Client: A tryptophan near the start of the target chain stands out in this site of loops and helices. The target is an Actinomycetes deazaflavin-dependent oxidoreductase of the nitroreductase family, and the binder is a nanobody, numbered sequentially rather than by an antibody scheme.

The target sequence: MPVSWKERNAEIIADFRKNGGKISPGINAILAQVEVVLITMKGAKSGAQYVVPLTCFPLEEGDFFVVASAGGAPRTPSWYHNLKAHPDVLIERGIERYPAVATLVEDPTERAHLYAQTTRVRSEFADYERKAGRLIPVFIVRRKPERDAN

The starting nanobody: QVQLVESGGGLVQAGGSLRLSCAASGFTSGINIMGWYRQAPGKEREFVAAIITSNGKTYYADSVKGRFTISRDNAKNTVYLQMNSLKPEDTAVYYCAVERSKDGDSSDLERYWGQGTQVTVSS

This is the structural model for those sequences.
Amino acid sequence: MPVSWKERNAEIIADFRKNGGKISPGINAILAQVEVVLITMKGAKSGAQYVVPLTCFPLEEGDFFVVASAGGAPRTPSWYHNLKAHPDVLIERGIERYPAVATLVEDPTERAHLYAQTTRVRSEFADYERKAGRLIPVFIVRRKPERDAN
Amino acid sequence: QVQLVESGGGLVQAGGSLRLSCAASGFTSGINIMGWYRQAPGKEREFVAAIITSNGKTYYADSVKGRFTISRDNAKNTVYLQMNSLKPEDTAVYYCAVERSKDGDSSDLERYWGQGTQVTVSS
């Protein structure tokens, strides 16, 4: 019997939290190649919380973007709908934990420019749009402004 | 009907070599990661080596780096572990593992385990 993807995600999350945001190759060799973030998001319909490990594509000022590539699968991943419906999220990045807002990139030129940058992290991303037969959605994730409140 | 069949284990003297093989069959979608793990008596299963099928990148546990080489046959979903300069502390049951996406989606991987092959290194 295989270890299910849900159990595997739980192992990834535990490894992330134990190792300061890094993924051990023995847990997931693909994620070991890249910077990973955990995004806690609300289910689009259920309202339940989900923690989703995703590749982090750094931007200026500590911002980053994520892509709904699903490894080139023809269907958009279900977490796309969660972020679109509920853009206020909790981010774990390295040892930091902070609230943020995920914004879908609507401008096609900006989306294409951001997506093109993914190949610097892993060259496989160059083929994912062709394999998927769809444009890959991009979300920019920005930390919410710091406040005096606890 | 997923199957992982390990072979190549056995008894060898310290300093010797062995080559393990693992043939993966019954996978309808592609395999994303192939790897080797080991478990010595009284110890937890530990990572040995992995290879990413899309780009061929490899990883090794520090304890085997420079002595073990993971490789694969791209045509046959077969992964190998060449083990050189074997030491008594390499004695363990060696398990093949593969990971693949349930629906062709590489972001959500399942892991499949082989049944293991015994490697015994005598001093």

Consultant: Every structure and binding effect we discuss is a computed prediction, so none should be taken as a measurement. Each round is compared with the parent sequence, meaning the best design so far.

Client: The first round changes binder tyrosine 59 to threonine and arginine 111 to serine. Tyr59, in CDR2, rests on target Pro25, Ala29 and Ala32. Arg111, in CDR3, lies against target Arg8 and hydrogen-bonds to the backbones of Val3 and Gly26.

Consultant: The pair ranks far worse, and no reliable binding arrangement emerges. Two short side chains probably cannot cover the same surface, though their effects are inseparable here.

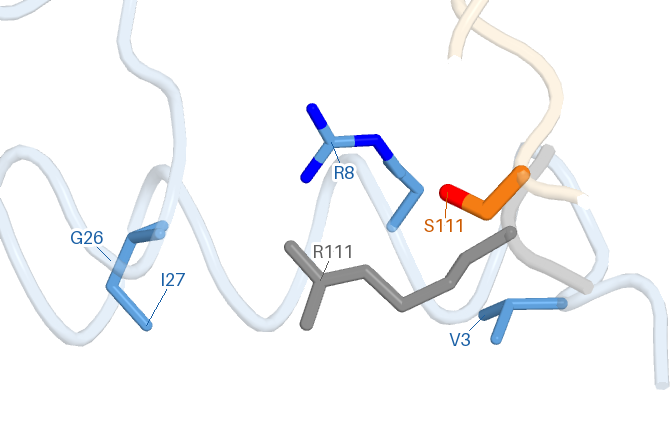
Arginine 111 to serine, with the old side chain gray, the new one orange, and target Val3, Arg8, Gly26 and Ile27 blue. Dashes in these pictures mark polar contacts in a single prediction; some don't hold up in repeat predictions, and the text doesn't count them.

Client: What about isoleucine 33 to leucine? This CDR1 residue sits against target Ala29 and Ile30.

Consultant: That alone ranks far worse, leaving the nanobody's placement uncertain. Leucine is equally large and hydrophobic but branches farther from the backbone, so shape seems to matter here.

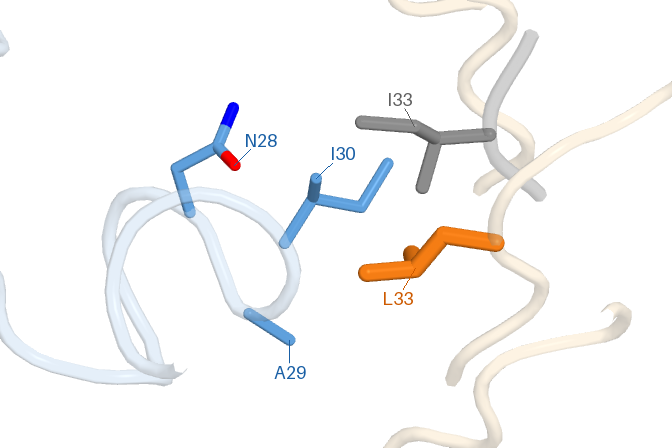
Isoleucine 33 to leucine, beside target Asn28, Ala29 and Ile30.

Client: And leucine 109 to methionine in CDR3? The leucine only grazes target Ser4, Trp5, Arg8, Asn28 and Ile30.

Consultant: It ranks about the same, so the parent sequence stays. The flexible methionine settles against target Ile30 without evident benefit.

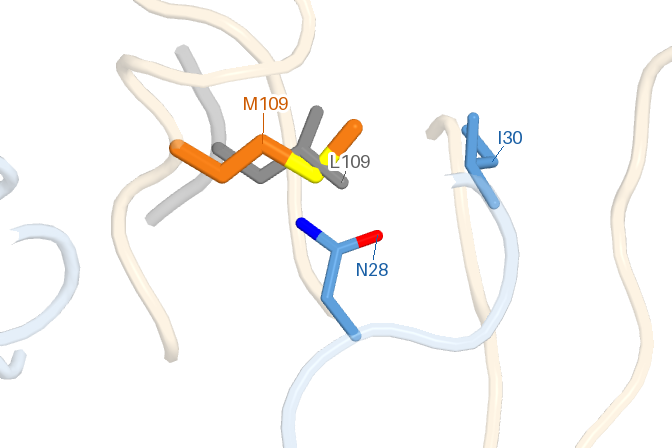
Leucine 109 to methionine, near target Asn28 and Ile30.

Client: Suppose leucine 109 to methionine comes with aspartate 108 to serine. Asp108 leans on that target tryptophan, Trp5.

Consultant: This ranks better, and both changes enter the parent sequence. Ser108 still meets Trp5, Met109 only skims the target, and binder Ile33 gains contact with target Asn28. Since methionine alone makes little difference, the gain points to the serine or the pairing, although the contacts offer no clear reason.

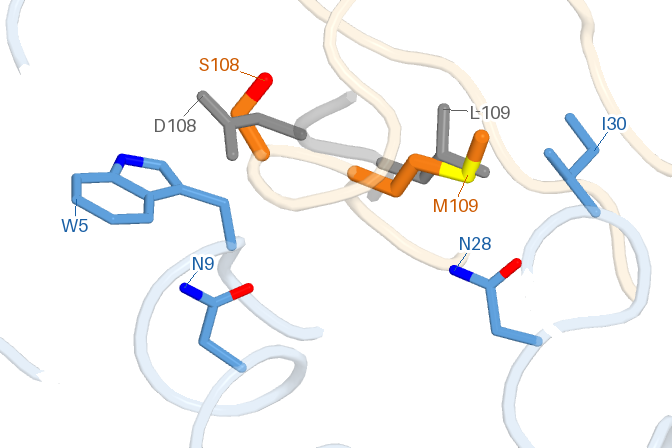
Leucine 109 to methionine and aspartate 108 to serine, with target Trp5, Asn9, Asn28 and Ile30.

Client: Next come isoleucine 52 to valine, tyrosine 59 to methionine and arginine 111 to valine. Ile52, in CDR2, touches target Ala29, Ile30 and Gln33. Tyr59 covers the neighboring patch, and Arg111 spans target Val3, Arg8 and Gly26.

Consultant: The result ranks far worse, with no dependable model of the complex. Trimming a hydrophobic contact, removing a ring and losing arginine's reach could each contribute.

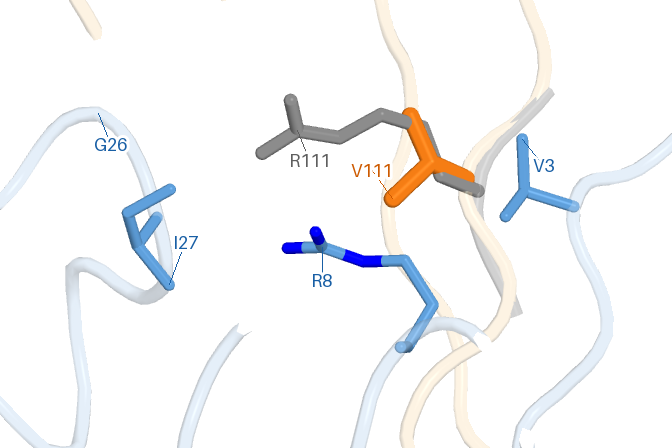
Arginine 111 to valine, overlaid on the earlier design's pose, with target Val3, Arg8, Gly26 and Ile27.

Client: How does glutamate 99 to aspartate fare? This CDR3 residue forms a salt bridge with target Arg8.

Consultant: It ranks better and is carried forward. Asp99 makes the same salt bridge with a side chain one carbon shorter. It may hold the charge in place with less flexibility to give up, but that is an inference.

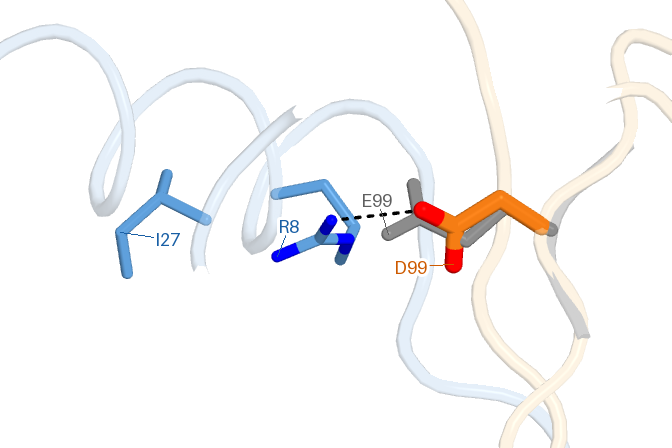
Glutamate 99 to aspartate, with target Arg8 and Ile27.

Client: Now take tyrosine 59 to phenylalanine, serine 106 to aspartate and serine 108 to threonine. On the target, Tyr59 touches Pro25 and Ala29, Ser106 brushes Asn28, Ile30 and Leu31, and Ser108 meets Trp5.

Consultant: The ranking is essentially unchanged, and none is kept. Phe59 and Thr108 preserve the old contacts. Asp106 adds a salt bridge to target Arg122, a backbone hydrogen bond to Asn28 and contact with Ile30. The cost of stripping water from a carboxylate may offset those additions.

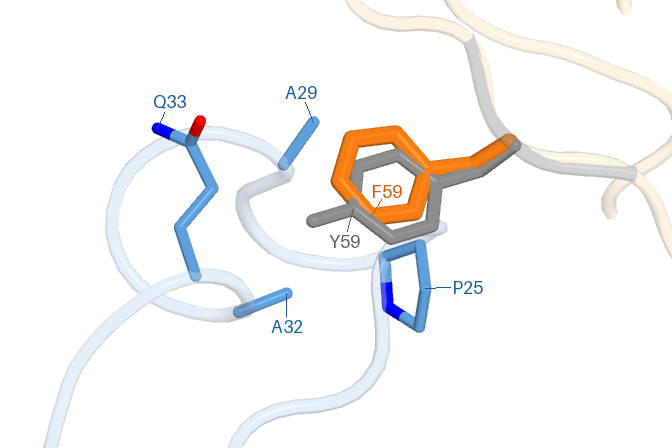
Tyrosine 59 to phenylalanine, with target Pro25, Ala29, Ala32 and Gln33.

Client: What if tyrosine 59 to phenylalanine is paired with aspartate 103 to methionine? Tyr59 lies on target Pro25 and Ala29, while Asp103, in CDR3, hardly reaches Ala70 and Ala73.

Consultant: That ranks level with the parent sequence, which stands. Phe59 keeps its partners and also meets target Gln33, while Met103 stays peripheral. Both phenylalanine rounds suggest that the ring can do without its hydroxyl.

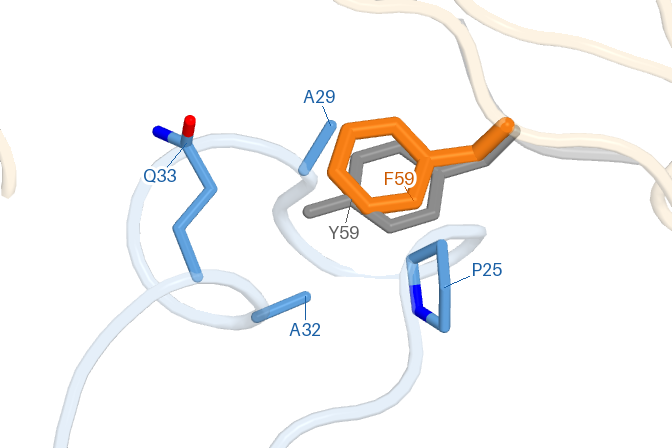
Tyrosine 59 to phenylalanine, beside target Pro25, Ala29, Ala32 and Gln33.

Client: Consider asparagine 32 to arginine, arginine 100 to tryptophan and serine 107 to asparagine. Asn32, in CDR1, grazes target Ile30. In CDR3, Arg100 has no consistent partner, and Ser107 touches target Pro53 and makes a backbone hydrogen bond to Asn9.

Consultant: Together they rank better, and all three join the parent sequence. Arg32 lies along target Ile30 and hydrogen-bonds to Tyr128, despite the nearby positive charge of Arg122. Asn107 hydrogen-bonds to target Trp79, while Trp100 finds no lasting contact.

The surrounding CDR3 contacts also shift. Binder Asp103 meets target Pro74, Asp105 meets Ala73, and Ser106 pairs backbones with Ala70, while binder Gly104 loses its backbone bond to target Gly71. A better-seated loop is a plausible explanation, but no single change can take the credit.

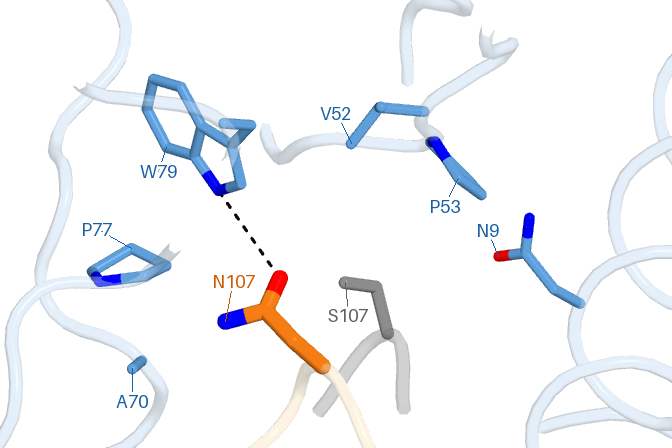
Serine 107 to asparagine, with target Asn9, Pro53, Ala70 and Trp79 among the residues drawn.

Client: What does arginine 111 to isoleucine do by itself? The arginine still lies against target Val3 and Arg8 and bonds to the Val3 and Gly26 backbones.

Consultant: It ranks far worse, and the nanobody can no longer be placed with confidence. Isoleucine lacks both the length and the side-chain hydrogen-bond donors of arginine. Those apparently outweigh any repulsion from target Arg8.

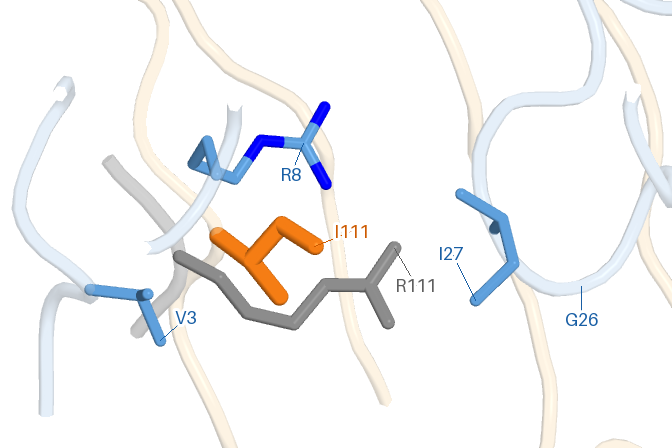
Arginine 111 to isoleucine, with target Val3, Arg8, Gly26 and Ile27.

Client: Then there is isoleucine 33 to tryptophan, with tyrosine 59 to phenylalanine and tyrosine 112 to glutamine. On the target, Ile33 covers Asn28, Ala29 and Ile30, Tyr59 covers Pro25, Ala29, Ala32 and Gln33, and Tyr112 in CDR3 rests on Pro2.

Consultant: This combination ranks worse. Trp33 reaches target Ile27 but gives up Ile30, and Gln112 nearly loses Pro2, whereas Phe59 holds its patch. Binder Arg32, Asp103 and Ser108 also slip off target Ile30, Pro74 and Trp5, respectively. Phenylalanine seems tolerated in earlier rounds, so suspicion falls on the other two changes.

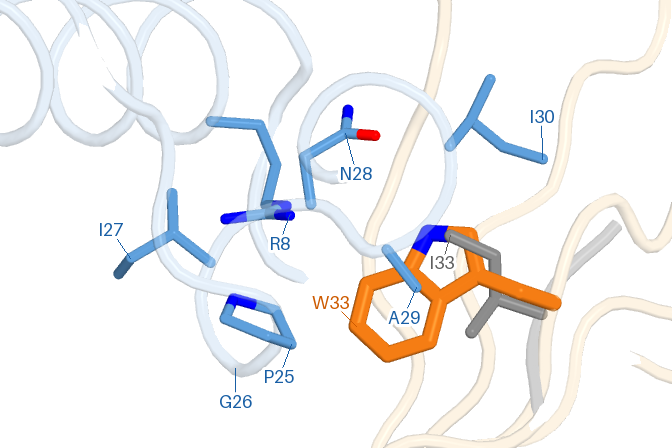
Isoleucine 33 to tryptophan, with target Arg8 and the stretch from Pro25 to Ile30.

Client: How about isoleucine 33 to valine and isoleucine 52 to glutamine? Both isoleucines touch target Ala29 and Ile30, with Ile33 extending to Asn28 and Ile52 to Gln33.

Consultant: The design ranks worse. Val33 loses target Asn28, and Gln52 loses Ala29 while gaining hydrogen bonds to Gln33 and Glu124. Other bonds form nearby, but binder Arg32 loses its bond to target Tyr128. Added polar contacts appear not to replace a close hydrophobic fit.

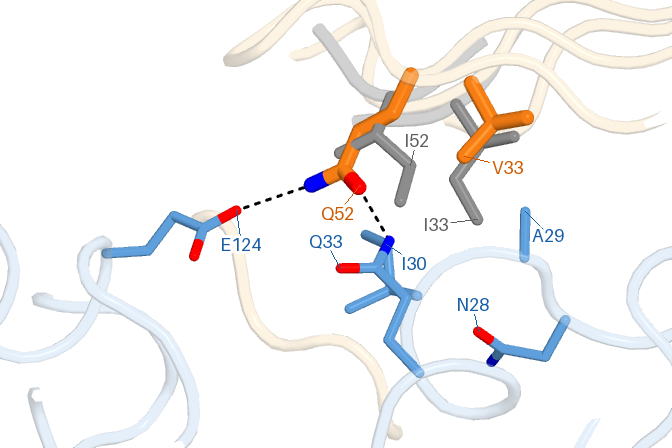
Isoleucine 52 to glutamine and isoleucine 33 to valine, with target Asn28, Ala29, Ile30, Gln33 and Glu124.

Client: Another round has arginine 32 to tyrosine, asparagine 55 to serine and asparagine 107 to leucine. All three old residues hydrogen-bond to the target: Arg32 to Tyr128, Asn55 in CDR2 to Gln33 and Glu124, and Asn107 to Trp79.

Consultant: It ranks worse than the parent sequence. Tyr32 retains contact with target Ile30, Ser55 scarcely reaches its partners, and Leu107 lies against target Leu54 and Trp79. The hydrogen bonds at all three positions disappear, along with some CDR3 contact at target Ala73 and Pro74, and any of these losses could be responsible.

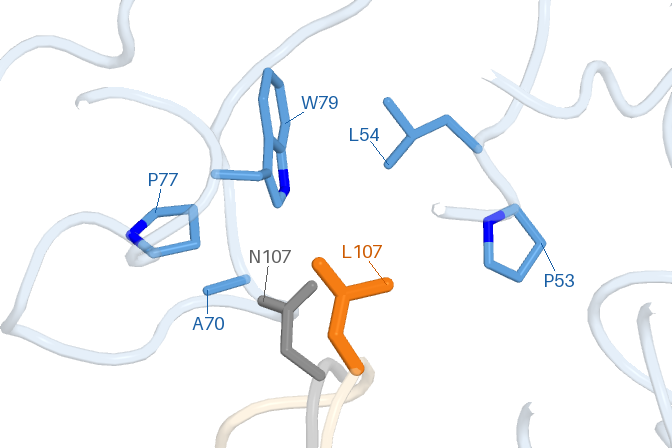
Asparagine 107 to leucine, with target Pro53, Leu54, Ala70, Pro77 and Trp79.

Client: What follows from glycine 104 to lysine, aspartate 105 to leucine and arginine 111 to tyrosine? Gly104 brushes target Ala70 and Gly71, Asp105 touches Ala73, and Arg111 holds Val3, Arg8 and Gly26.

Consultant: The variant ranks far worse, and the nanobody shifts on the target. Tyr111 still meets target Arg8 but pairs backbones with Lys6, abandoning Val3 and Gly26. Leu105 moves to target Arg75, and Lys104 makes only glancing contact. This fits the other Arg111 replacements, although losing a flexible glycine may also matter.

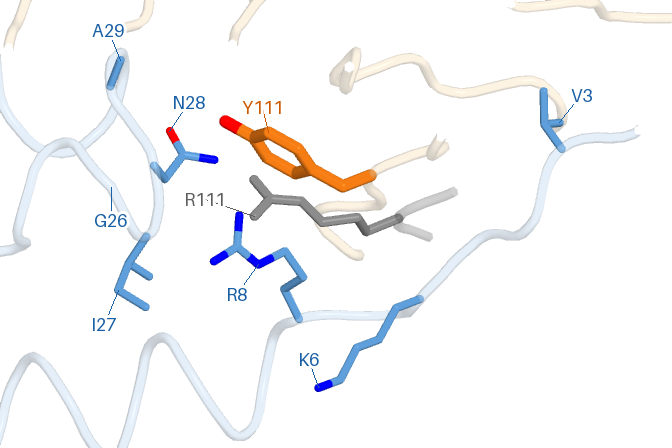
Arginine 111 to tyrosine, with target Val3, Lys6, Arg8 and Gly26 through Ala29.

Client: And isoleucine 33 to phenylalanine, isoleucine 52 to glutamate and asparagine 55 to aspartate? The isoleucines share target Ala29 and Ile30, and Asn55 bonds to Gln33 and Glu124.

Consultant: These rank far worse and yield no trustworthy complex. In the parent sequence's geometry, two new negative charges would lie near target Glu124 while the hydrophobic patch is reshaped. Either could be the trouble.

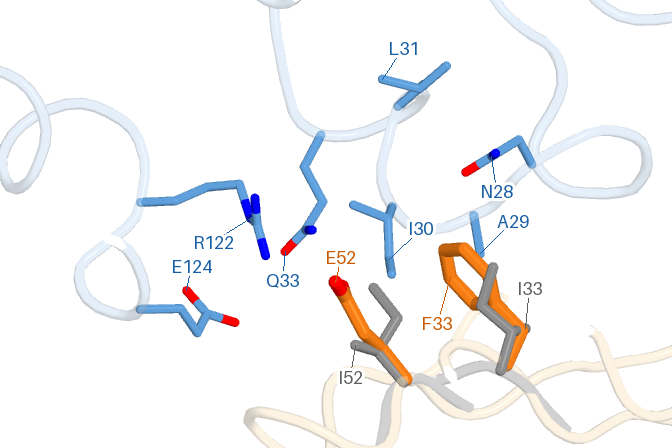
Isoleucine 33 to phenylalanine and isoleucine 52 to glutamate, overlaid on the earlier design's pose, with target Asn28 through Leu31, Gln33, Arg122 and Glu124.

Client: What of isoleucine 52 to glycine with serine 108 to proline? Ile52 sits on target Ala29, Ile30 and Gln33, and Ser108 on Trp5.

Consultant: That pair ranks far worse. Gly52 has no side chain to reach the target, while Pro108 keeps Trp5 and adds Asn9. CDR3 also loses contacts at target Ala70, Ala73 and Pro74. A gap at position 52 and a loop constrained by proline are both plausible causes.

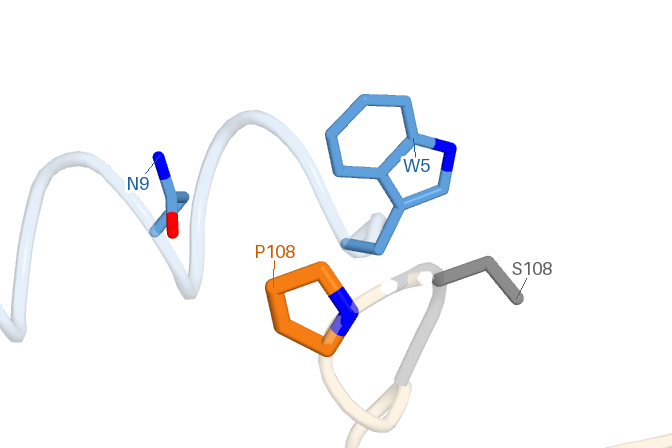
Serine 108 to proline, with target Trp5 and Asn9.

Client: How does serine 108 to glutamate do alone, at that contact with target Trp5?

Consultant: The rank hardly moves, and serine stays. Glu108 also rests on Trp5. Since an acid is tolerated here, the earlier gain on replacing aspartate is hard to attribute simply to removing charge.

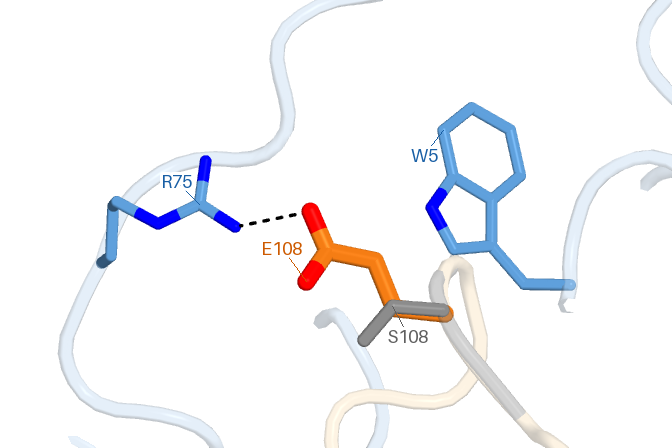
Serine 108 to glutamate, with target Trp5 and Arg75.

Client: And tyrosine 112 to tryptophan, where the tyrosine lies on target Pro2?

Consultant: It ranks about the same and is not adopted. Trp112 keeps Pro2, suggesting that either aromatic face suits the proline. Elsewhere, binder Arg32 trades its bond to target Tyr128 for one to the Gly71 backbone, and binder Asp103 leaves Pro74.

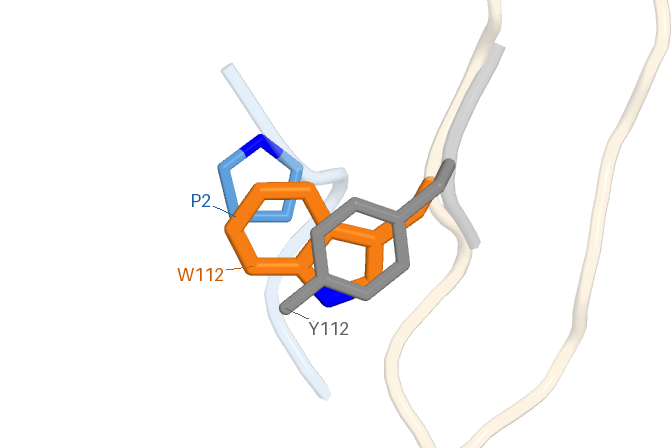
Tyrosine 112 to tryptophan, beside target Pro2.

Client: Which design comes out best overall?

Consultant: The parent sequence from the ninth round, which ranks far better than the start and has a confidently predicted interface. It carries asparagine 32 to arginine, glutamate 99 to aspartate, arginine 100 to tryptophan, serine 107 to asparagine, aspartate 108 to serine and leucine 109 to methionine.

Its sequence: QVQLVESGGGLVQAGGSLRLSCAASGFTSGIRIMGWYRQAPGKEREFVAAIITSNGKTYYADSVKGRFTISRDNAKNTVYLQMNSLKPEDTAVYYCAVDWSKDGDSNSMERYWGQGTQVTVSS

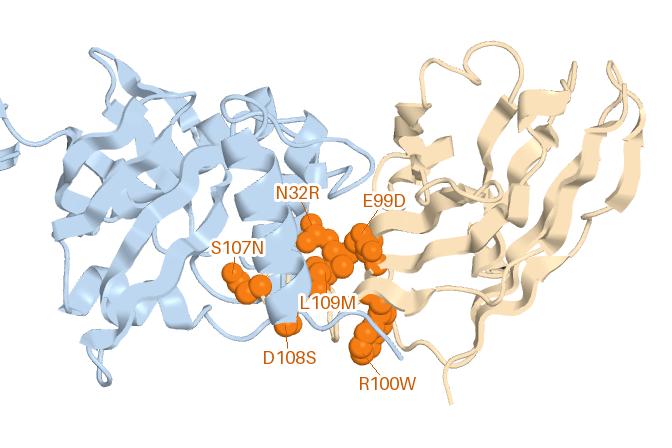
The whole final complex, with the target pale blue, the binder pale orange, and side chains that differ from the start as orange spheres.

Client: So what does this target want from a binder?

Consultant: The predictions favor a close hydrophobic fit along target Pro25 to Gln33, with isoleucines at binder positions 33 and 52 and an aromatic ring at 59. Framework Tyr37 and Phe47 also meet target Gly26, though neither is varied. The predictions also favor binder Arg111 linking the target's Val3 and Gly26 backbones, and aspartate over glutamate at 99, opposite target Arg8.

Around that core, the favored design hydrogen-bonds from binder Ser54 and Asn55 to target Glu124, from Asn107 to Trp79 and from Arg32 to Tyr128, although none of these is tested alone. Binder position 108 accepts serine, threonine or glutamate against target Trp5, and 112 accepts tyrosine or tryptophan against Pro2.

To preserve predicted binding, avoid replacing Arg111 or reshaping Ile33, even to leucine. Be wary of smaller or polar residues at 52, which appear only in combinations but always rank worse. Extra hydrogen bonds or salt bridges do not by themselves earn a better rank.